Side-chain swaps in a minibinder against a Bacteroidota acyltransferase

The target is an acyltransferase from Bacteroidota.

Target sequence: MVNEAKYSTLGKNNKCKFFVSKNAELILGNNIGMSNVVIVATKSIIIGNNIMIGGGVTIVDSDFHSLNPCHWHTDEDEKNMVNSPVIINDNVFIGMDSIILKGVTIGNNVVIAAGSVVSKSIPENQIWGGNPAKFIRNNEIKS

Starting binder, the first template: EYQLRLKAIEEDGKYTLVFIDSDGNEITLTYDKDDDEPEVEIDVNNLRARVRFTKDGTFIFDVEQL

Predicted complex (target, then binder):
Amino acid sequence: MVNEAKYSTLGKNNKCKFFVSKNAELILGNNIGMSNVVIVATKSIIIGNNIMIGGGVTIVDSDFHSLNPCHWHTDEDEKNMVNSPVIINDNVFIGMDSIILKGVTIGNNVVIAAGSVVSKSIPENQIWGGNPAKFIRNNEIKS
Amino acid sequence: EYQLRLKAIEEDGKYTLVFIDSDGNEITLTYDKDDDEPEVEIDVNNLRARVRFTKDGTFIFDVEQL
């Protein structure tokens, strides 16, 4: 259980590092608990409300390089890298040491198991895990 | 609604970082690409960000609670 007063704001107990490239945007909603999280926004990363992000999580919206080796170490590298927005919706739990990759949209009420590599969008109300992350089961919220 | 919105803008060799809080108040920093790479501290809400600007146009934030 995370205490809202202690872990509800960005960077409250531990340092995080954000990289925001030219012409990029990073949006962070309310009631986000995170520590030792790295976010690299090269295009757009939007994180919603009521989020728990375990330590060692990395969120990126870019390949950072062209996938064609002939472009590496030339001006063509940056021109040919792929950037695609990441959207994390509300009430999401991201287990420690997970990686969220470019172009992923995570729906509401999602749980991502620790140590996961998320390369595909996750519909709402699901639990996913692994590398690459795959559906495990529905996230049943008991009243 | 959001606790913090960071937007980096590049136009004609100028780099602008915009911080926008949940009430829509804006703090703006502008640099020329030829300026020295400054490091500044900005307090937004109850957070302190140490912001570094790199000549390739990336803003780097070390974020902690005040």

All structures and outcomes described here are computed predictions, not measurements.

1. The first mutant has arginine in place of Leu6, a first-strand residue that rests against the target's Val20 and Leu26 and shares a backbone hydrogen bond with the latter. The predicted result is a large setback. No reliable bound arrangement emerges, so there are no new contacts to inspect, but a charged side chain is probably costly to bury between hydrophobic neighbors. The template keeps Leu6.

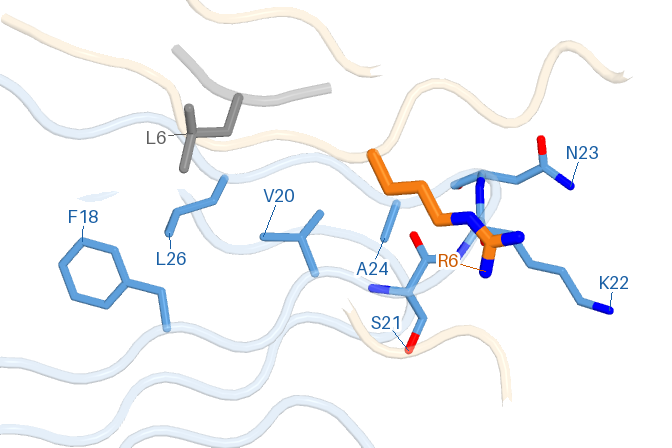
Arginine (orange) in place of Leu6 (gray), overlaid on the template's pose, with target residues including Phe18, Val20 and Leu26 in blue. In every panel, a dashed line is a polar contact in that particular model; the text counts only contacts that most of the models share.

2. Tyrosine goes in place of Phe61, which lies on the binder's sixth strand, contacts the target's Phe18 and Val20, and pairs with the Phe18 backbone. There is reason to expect weaker binding from this swap. Tyr61 loses those interactions and only grazes target Cys16 and Lys17, although binder Glu10 gains a salt bridge to target Lys22. The added hydroxyl may fit poorly in this nonpolar site, and the template is unchanged.

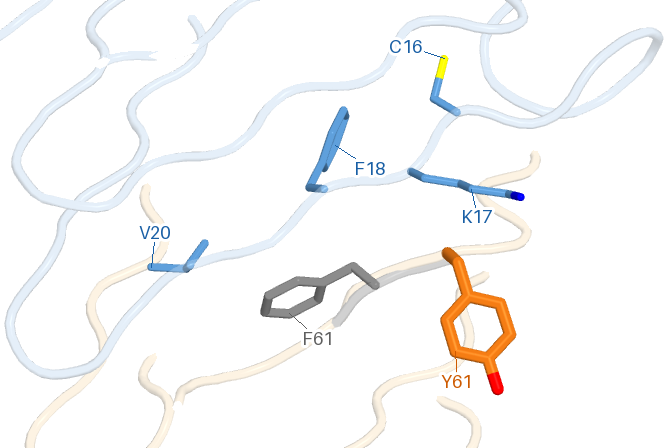
Tyrosine in place of Phe61, with target Cys16, Lys17, Phe18 and Val20.

3. This mutant carries phenylalanine in place of Leu6, the neighbor of target Val20 and Leu26. Assuming the binder acquires it, the complex is predicted to be about as stable as before. The ring keeps the packing and backbone bond with target Leu26, while exchanging Val20 for Phe18 and Leu28. One set of hydrophobic contacts seems to be worth about as much as the other, so leucine stays.

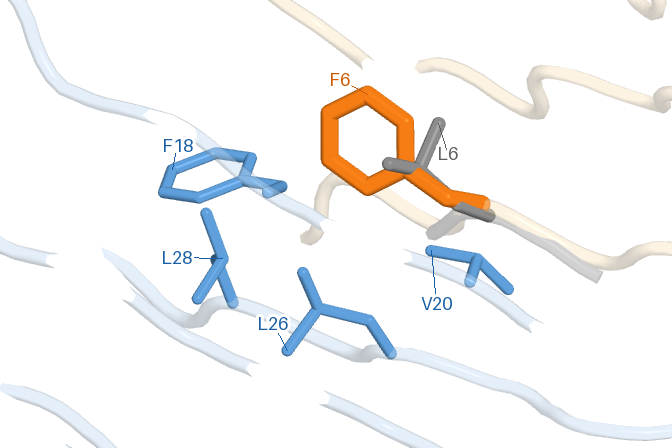
Phenylalanine in place of Leu6, with target Phe18, Val20, Leu26 and Leu28.

4. Two swaps come together: asparagine in place of Tyr2, a loop residue that skims target Leu28, Gly29 and Asn30, and tyrosine in place of Thr58, which meets target Phe19 and Ser21 from the sixth strand. In summary, the pair is a predicted setback. Asn2 is also only loosely engaged, Tyr58 lacks the threonine's packing, and binder Ile60 loses contact with target Lys17. A bulky ring may disturb the sixth strand, but the effects of the two swaps cannot be separated. Neither is kept.

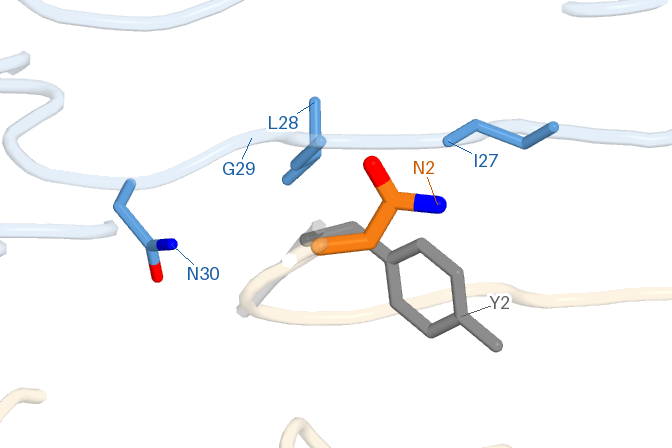
Asparagine in place of Tyr2, with target Ile27, Leu28, Gly29 and Asn30.

5. Leucine is put in place of Ile60, whose side chain lies against target Lys17 and Phe19. Binding is expected to weaken. Leu60 holds on to Phe19 but not Lys17, and although binder Arg52 no longer sits near that like-charged lysine, the relief apparently does not compensate. Isoleucine branches at its beta carbon, a shape that favors strands and may position the side chain better here. The template retains it.

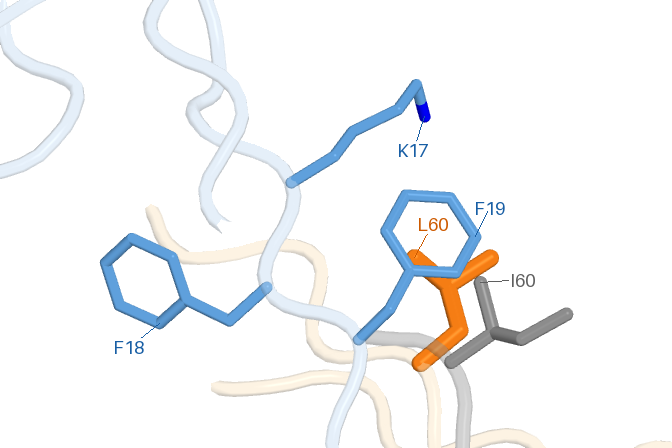
Leucine in place of Ile60, with target Lys17, Phe18 and Phe19.

6. The first strand receives tyrosine in place of Arg5, which leans on target Ile27, and phenylalanine in place of Ala8, which touches target Lys22 and bonds to the backbones of Asn23 and Ala24. With both swaps, the modelled complex is far less stable. The binder cannot be placed on the target with any certainty. Two new rings might obstruct strand pairing, though this mutant does not show which matters more, and both are dropped.

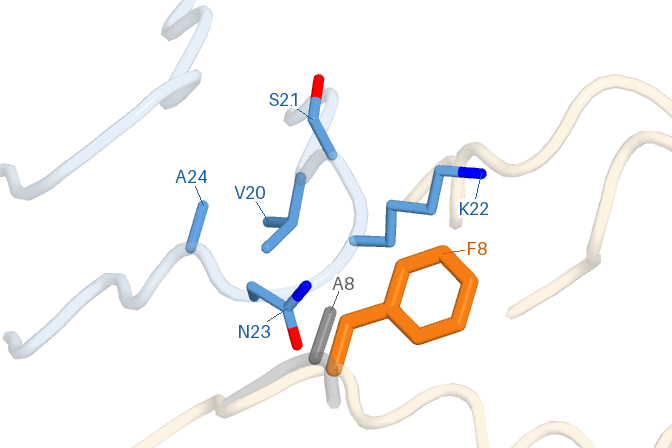
Phenylalanine in place of Ala8, with the target segment from Val20 to Ala24.

7. The sixth strand receives tyrosine in place of Phe59, whose backbone pairs with target Val20, and serine in place of Asp62, which forms a salt bridge with target Lys17. The computed outcome is a large setback. There is no trustworthy model of the bound mutant. Removing the negative charge beside Lys17 is a plausible cause, as is adding a hydroxyl at position 59, but neither swap can be singled out. The template stands.

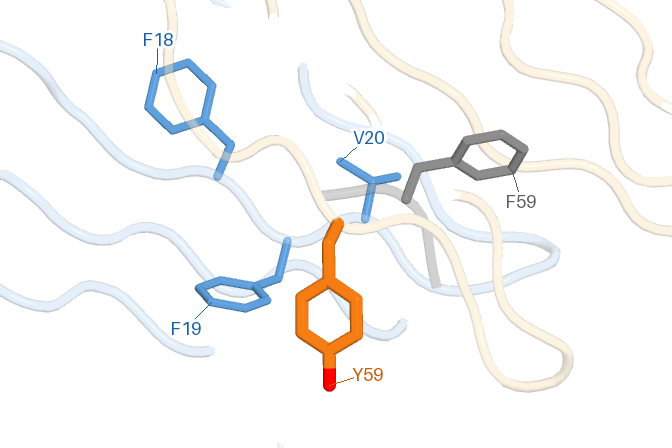
Tyrosine in place of Phe59, overlaid on the template's pose, with target Phe18, Phe19 and Val20.

8. Here the only swap is tryptophan in place of Phe59, the backbone partner of target Val20. There is reason to expect that it makes binding stronger. Trp59 keeps the same hydrogen bond, and a new one joins the backbones of binder Gln65 and target Leu10. The indole itself gains no target contact, so local packing does not explain the result; it may instead steady the binder's own strand. This mutant becomes the template.

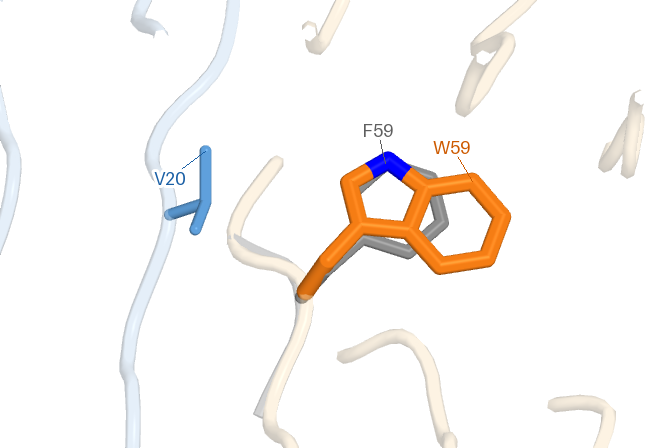
Tryptophan in place of Phe59, with target Val20.

9. Leucine goes in place of Phe61, which pairs with the backbone of target Phe18 and nestles against Phe18 and Val20. Assuming the binder acquires this swap, the complex is predicted to be more stable. Leu61 preserves both interactions with Phe18 but gives up Val20, and the bond from binder Gln65 to target Leu10 disappears. These losses do not account for a gain. Given the result with tyrosine, a smaller, wholly nonpolar side chain may simply fit more comfortably. Leu61 joins Trp59 in the template.

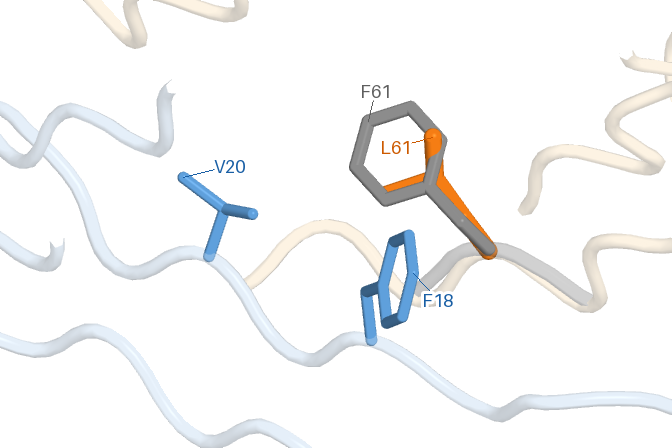
Leucine in place of Phe61, with target Phe18 and Val20.

10. This mutant has serine in place of Glu1, which brushes target Asn30 and Asn49, and leucine in place of the binder's own Phe19, a second-strand residue with no lasting target contact. Taken together, the swaps are a predicted improvement. Ser1 hydrogen-bonds to target Asn30 through both backbone and side chain, and binder Leu6 regains the packing against target Val20 seen at the start. A short hydroxyl side chain suits an asparagine partner and may secure the terminus, though Leu19 could also contribute through the fold. Both are carried forward.

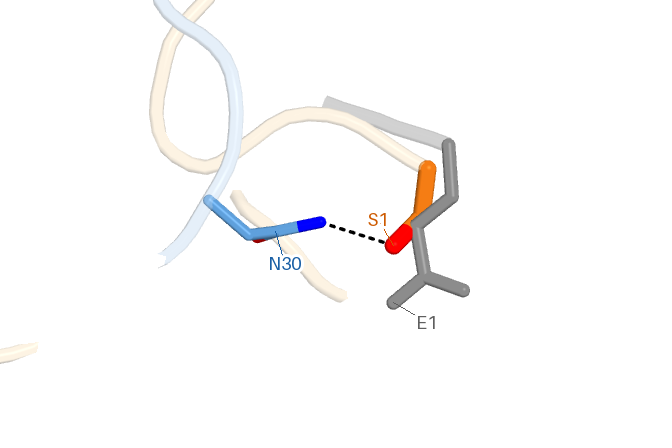
Serine in place of Glu1, with target Asn30.

11. Isoleucine is put in place of Leu6, which contacts target Val20 and Leu26. Binding is expected to be neither appreciably stronger nor weaker. Ile6 reproduces both contacts and the backbone bond to Leu26. Considered alongside phenylalanine and arginine, it suggests that hydrophobic character matters more here than exact shape. The template keeps leucine.

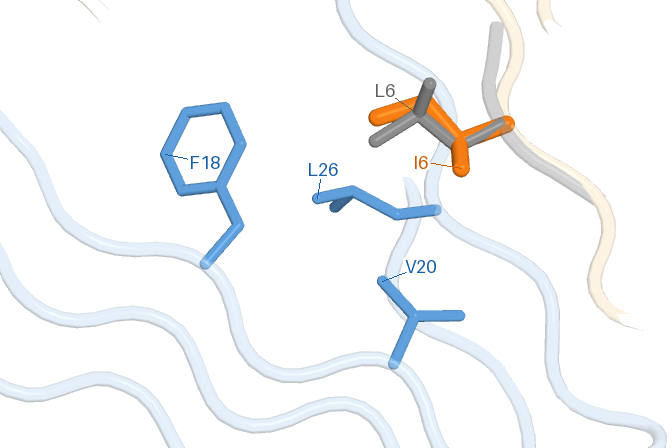
Isoleucine in place of Leu6, with target Phe18, Val20 and Leu26.

12. Serine stands in place of Glu10, a first-strand residue that lies against target Lys22 and makes a backbone hydrogen bond to Asn23. With this swap, the modelled complex is about as stable as before. Ser10 maintains both interactions, while binder Gln3 loses its bond to target Asn30 and binder Tyr15 its packing with Lys22. The glutamate's charge appears dispensable despite the nearby lysine. The template does not change.

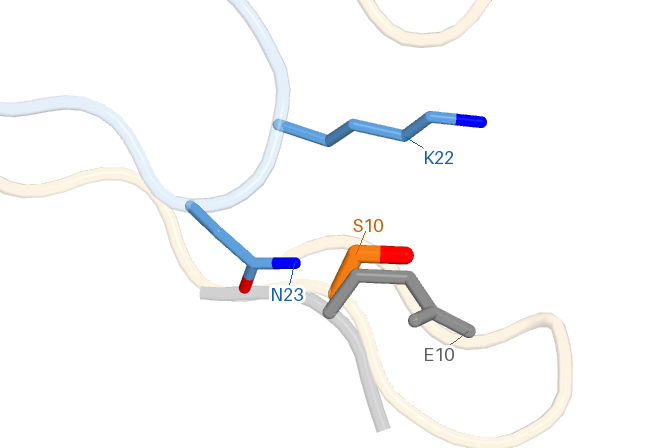
Serine in place of Glu10, with target Lys22 and Asn23.

13. Phenylalanine in place of Ala8 now appears alone, at the position that touches target Lys22 and pairs with Asn23 and Ala24. The prediction amounts to a setback. Phe8 keeps the backbone bonds and spreads across target Val20, Ser21 and Lys22, but binder Glu10 loses its bond to Asn23 and binder Tyr15 its contact with Lys22. The ring probably makes room for itself at its neighbors' expense, so alanine stays. The steeper decline in mutant 6 hints that Tyr5 also did harm, although the templates differ.

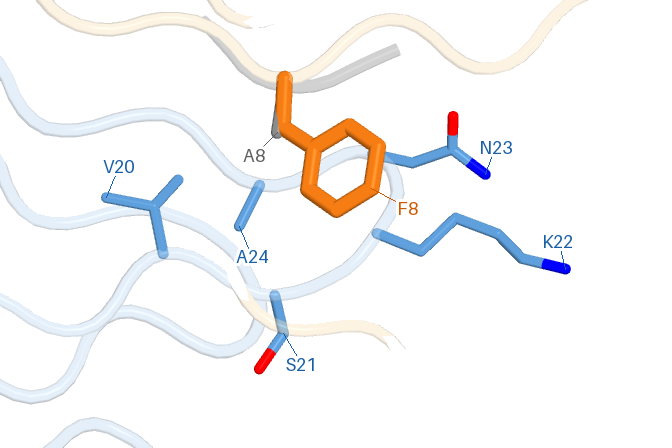
Phenylalanine in place of Ala8, with target Val20, Ser21, Lys22, Asn23 and Ala24.

14. Threonine goes in place of Ile60, which rests on target Lys17 and Phe19. There is reason to expect much the same binding strength. Thr60 retains both contacts, though the bond from binder Gln3 to target Asn30 is lost. Threonine shares isoleucine's beta branch and leucine lacks it, which suggests that shape counts for more than hydrophobicity at this position. Ile60 remains in the template.

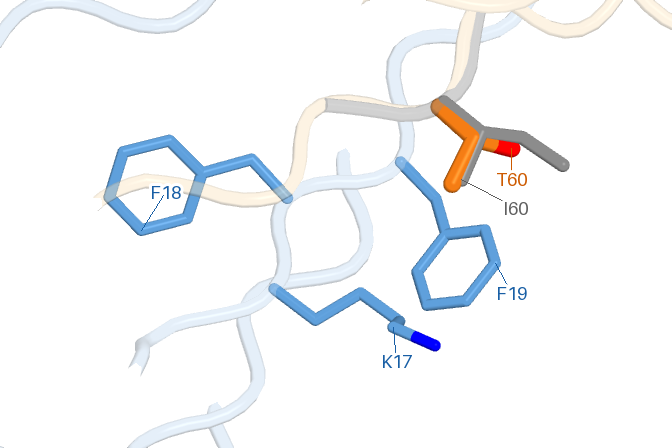
Threonine in place of Ile60, with target Lys17, Phe18 and Phe19.

15. This mutant carries histidine in place of Glu10, the partner of target Lys22 and Asn23. If the binder acquires it, the predicted stability of the complex is essentially unchanged. His10 preserves the packing and the backbone bond, while binder Gln3 again lets go of target Asn30. Three quite different side chains thus behave alike, perhaps because the main chain does most of the work. The swap is not adopted.

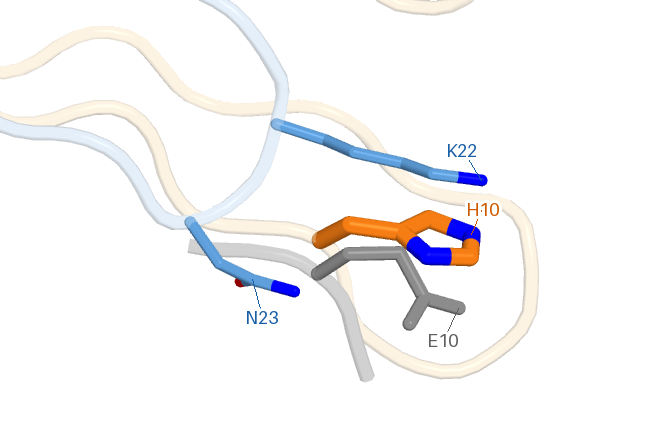
Histidine in place of Glu10, with target Lys22 and Asn23.

16. Histidine in place of Tyr15, which reaches target Lys22 from the second strand, is combined with glutamate in place of Gln65, which grazes target Met1 from the sixth. In summary, the computed change is neutral. His15 makes only glancing contact with Lys22, and Glu65 has no persistent partner on the target. Both positions seem peripheral, unless opposing effects cancel. Neither swap enters the template.

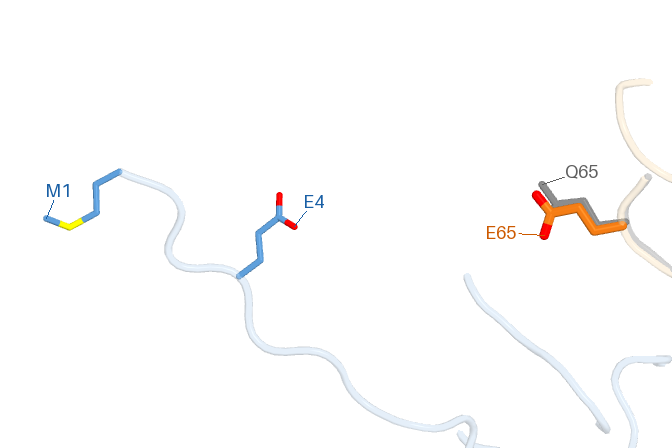
Glutamate in place of Gln65, with target Met1 and Glu4.

17. Arginine is put in place of Gln3, a first-strand residue with backbone hydrogen bonds to target Leu28 and Asn30. The expectation is that binding neither strengthens nor weakens much. Arg3 keeps the pairing with Leu28 and loses the bond to Asn30. That bond has also vanished in other neutral mutants, so it probably contributes little. The template retains glutamine.

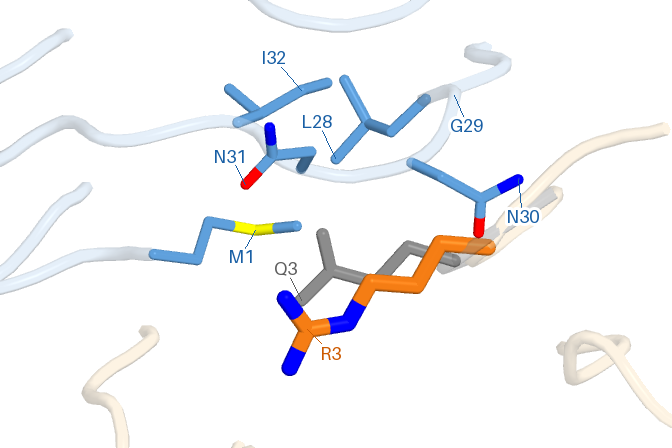
Arginine in place of Gln3, with target Met1 and the segment from Leu28 to Ile32.

18. Leucine goes in place of Tyr15, whose side chain lies against target Lys22. Assuming the binder acquires this swap, the complex is expected to be about as stable as before. Leu15 makes no sustained contact with the target. Together with the histidine mutant, this implies that the tyrosine's contact adds little. The swap is not carried forward.

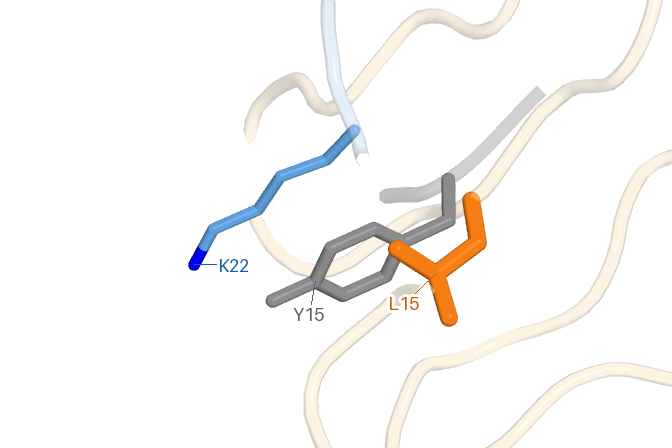
Leucine in place of Tyr15, with target Lys22.

The best design overall is mutant 10, which has serine in place of Glu1, leucine in place of Phe19, tryptophan in place of Phe59 and leucine in place of Phe61. It is predicted to bind far better than the starting binder, and its interface is modelled with confidence.

Final binder: SYQLRLKAIEEDGKYTLVLIDSDGNEITLTYDKDDDEPEVEIDVNNLRARVRFTKDGTWILDVEQL

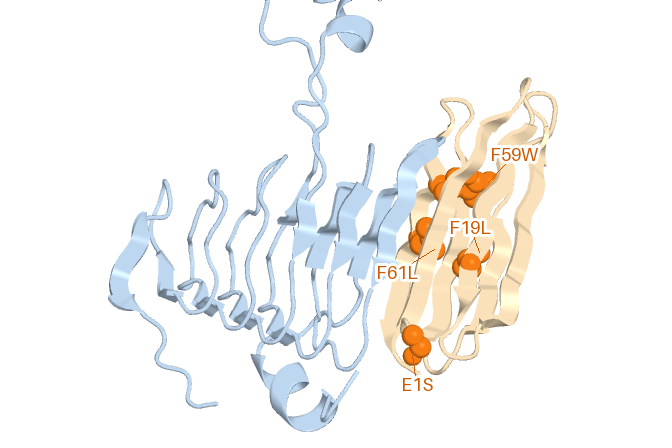
The whole final complex, with the target in pale blue, the binder in pale orange and the side chains that differ from the start as orange spheres.

The predictions favor a binder that pairs backbone to backbone with two target strands. Binder residues 3, 4, 6 and 8 follow the target from Leu28 back to Asn23, while residues 57, 59, 61 and 63 follow it from Lys22 back to Cys16. Side chains appear to serve best when they leave this pairing undisturbed, and extra contacts alone do not ensure a gain.

On the binder's first strand, the models favor a hydrophobic residue at position 6, against target Leu26, and a small one at position 8. On the sixth, they favor tryptophan at 59, a beta-branched residue at 60 against target Lys17 and Phe19, and leucine at 61 against target Phe18. Binder Ser1, which bonds to target Asn30, is favored in combination with binder Leu19. The case for keeping Arg5, Thr58 and the salt-bridging Asp62 likewise rests on double swaps. Binder positions 3, 10 and 15 appear tolerant.

The swaps to avoid, on these predictions, are a charged arginine at 6, a bulky ring at 8, leucine at 60 and a hydroxyl-bearing ring at 61.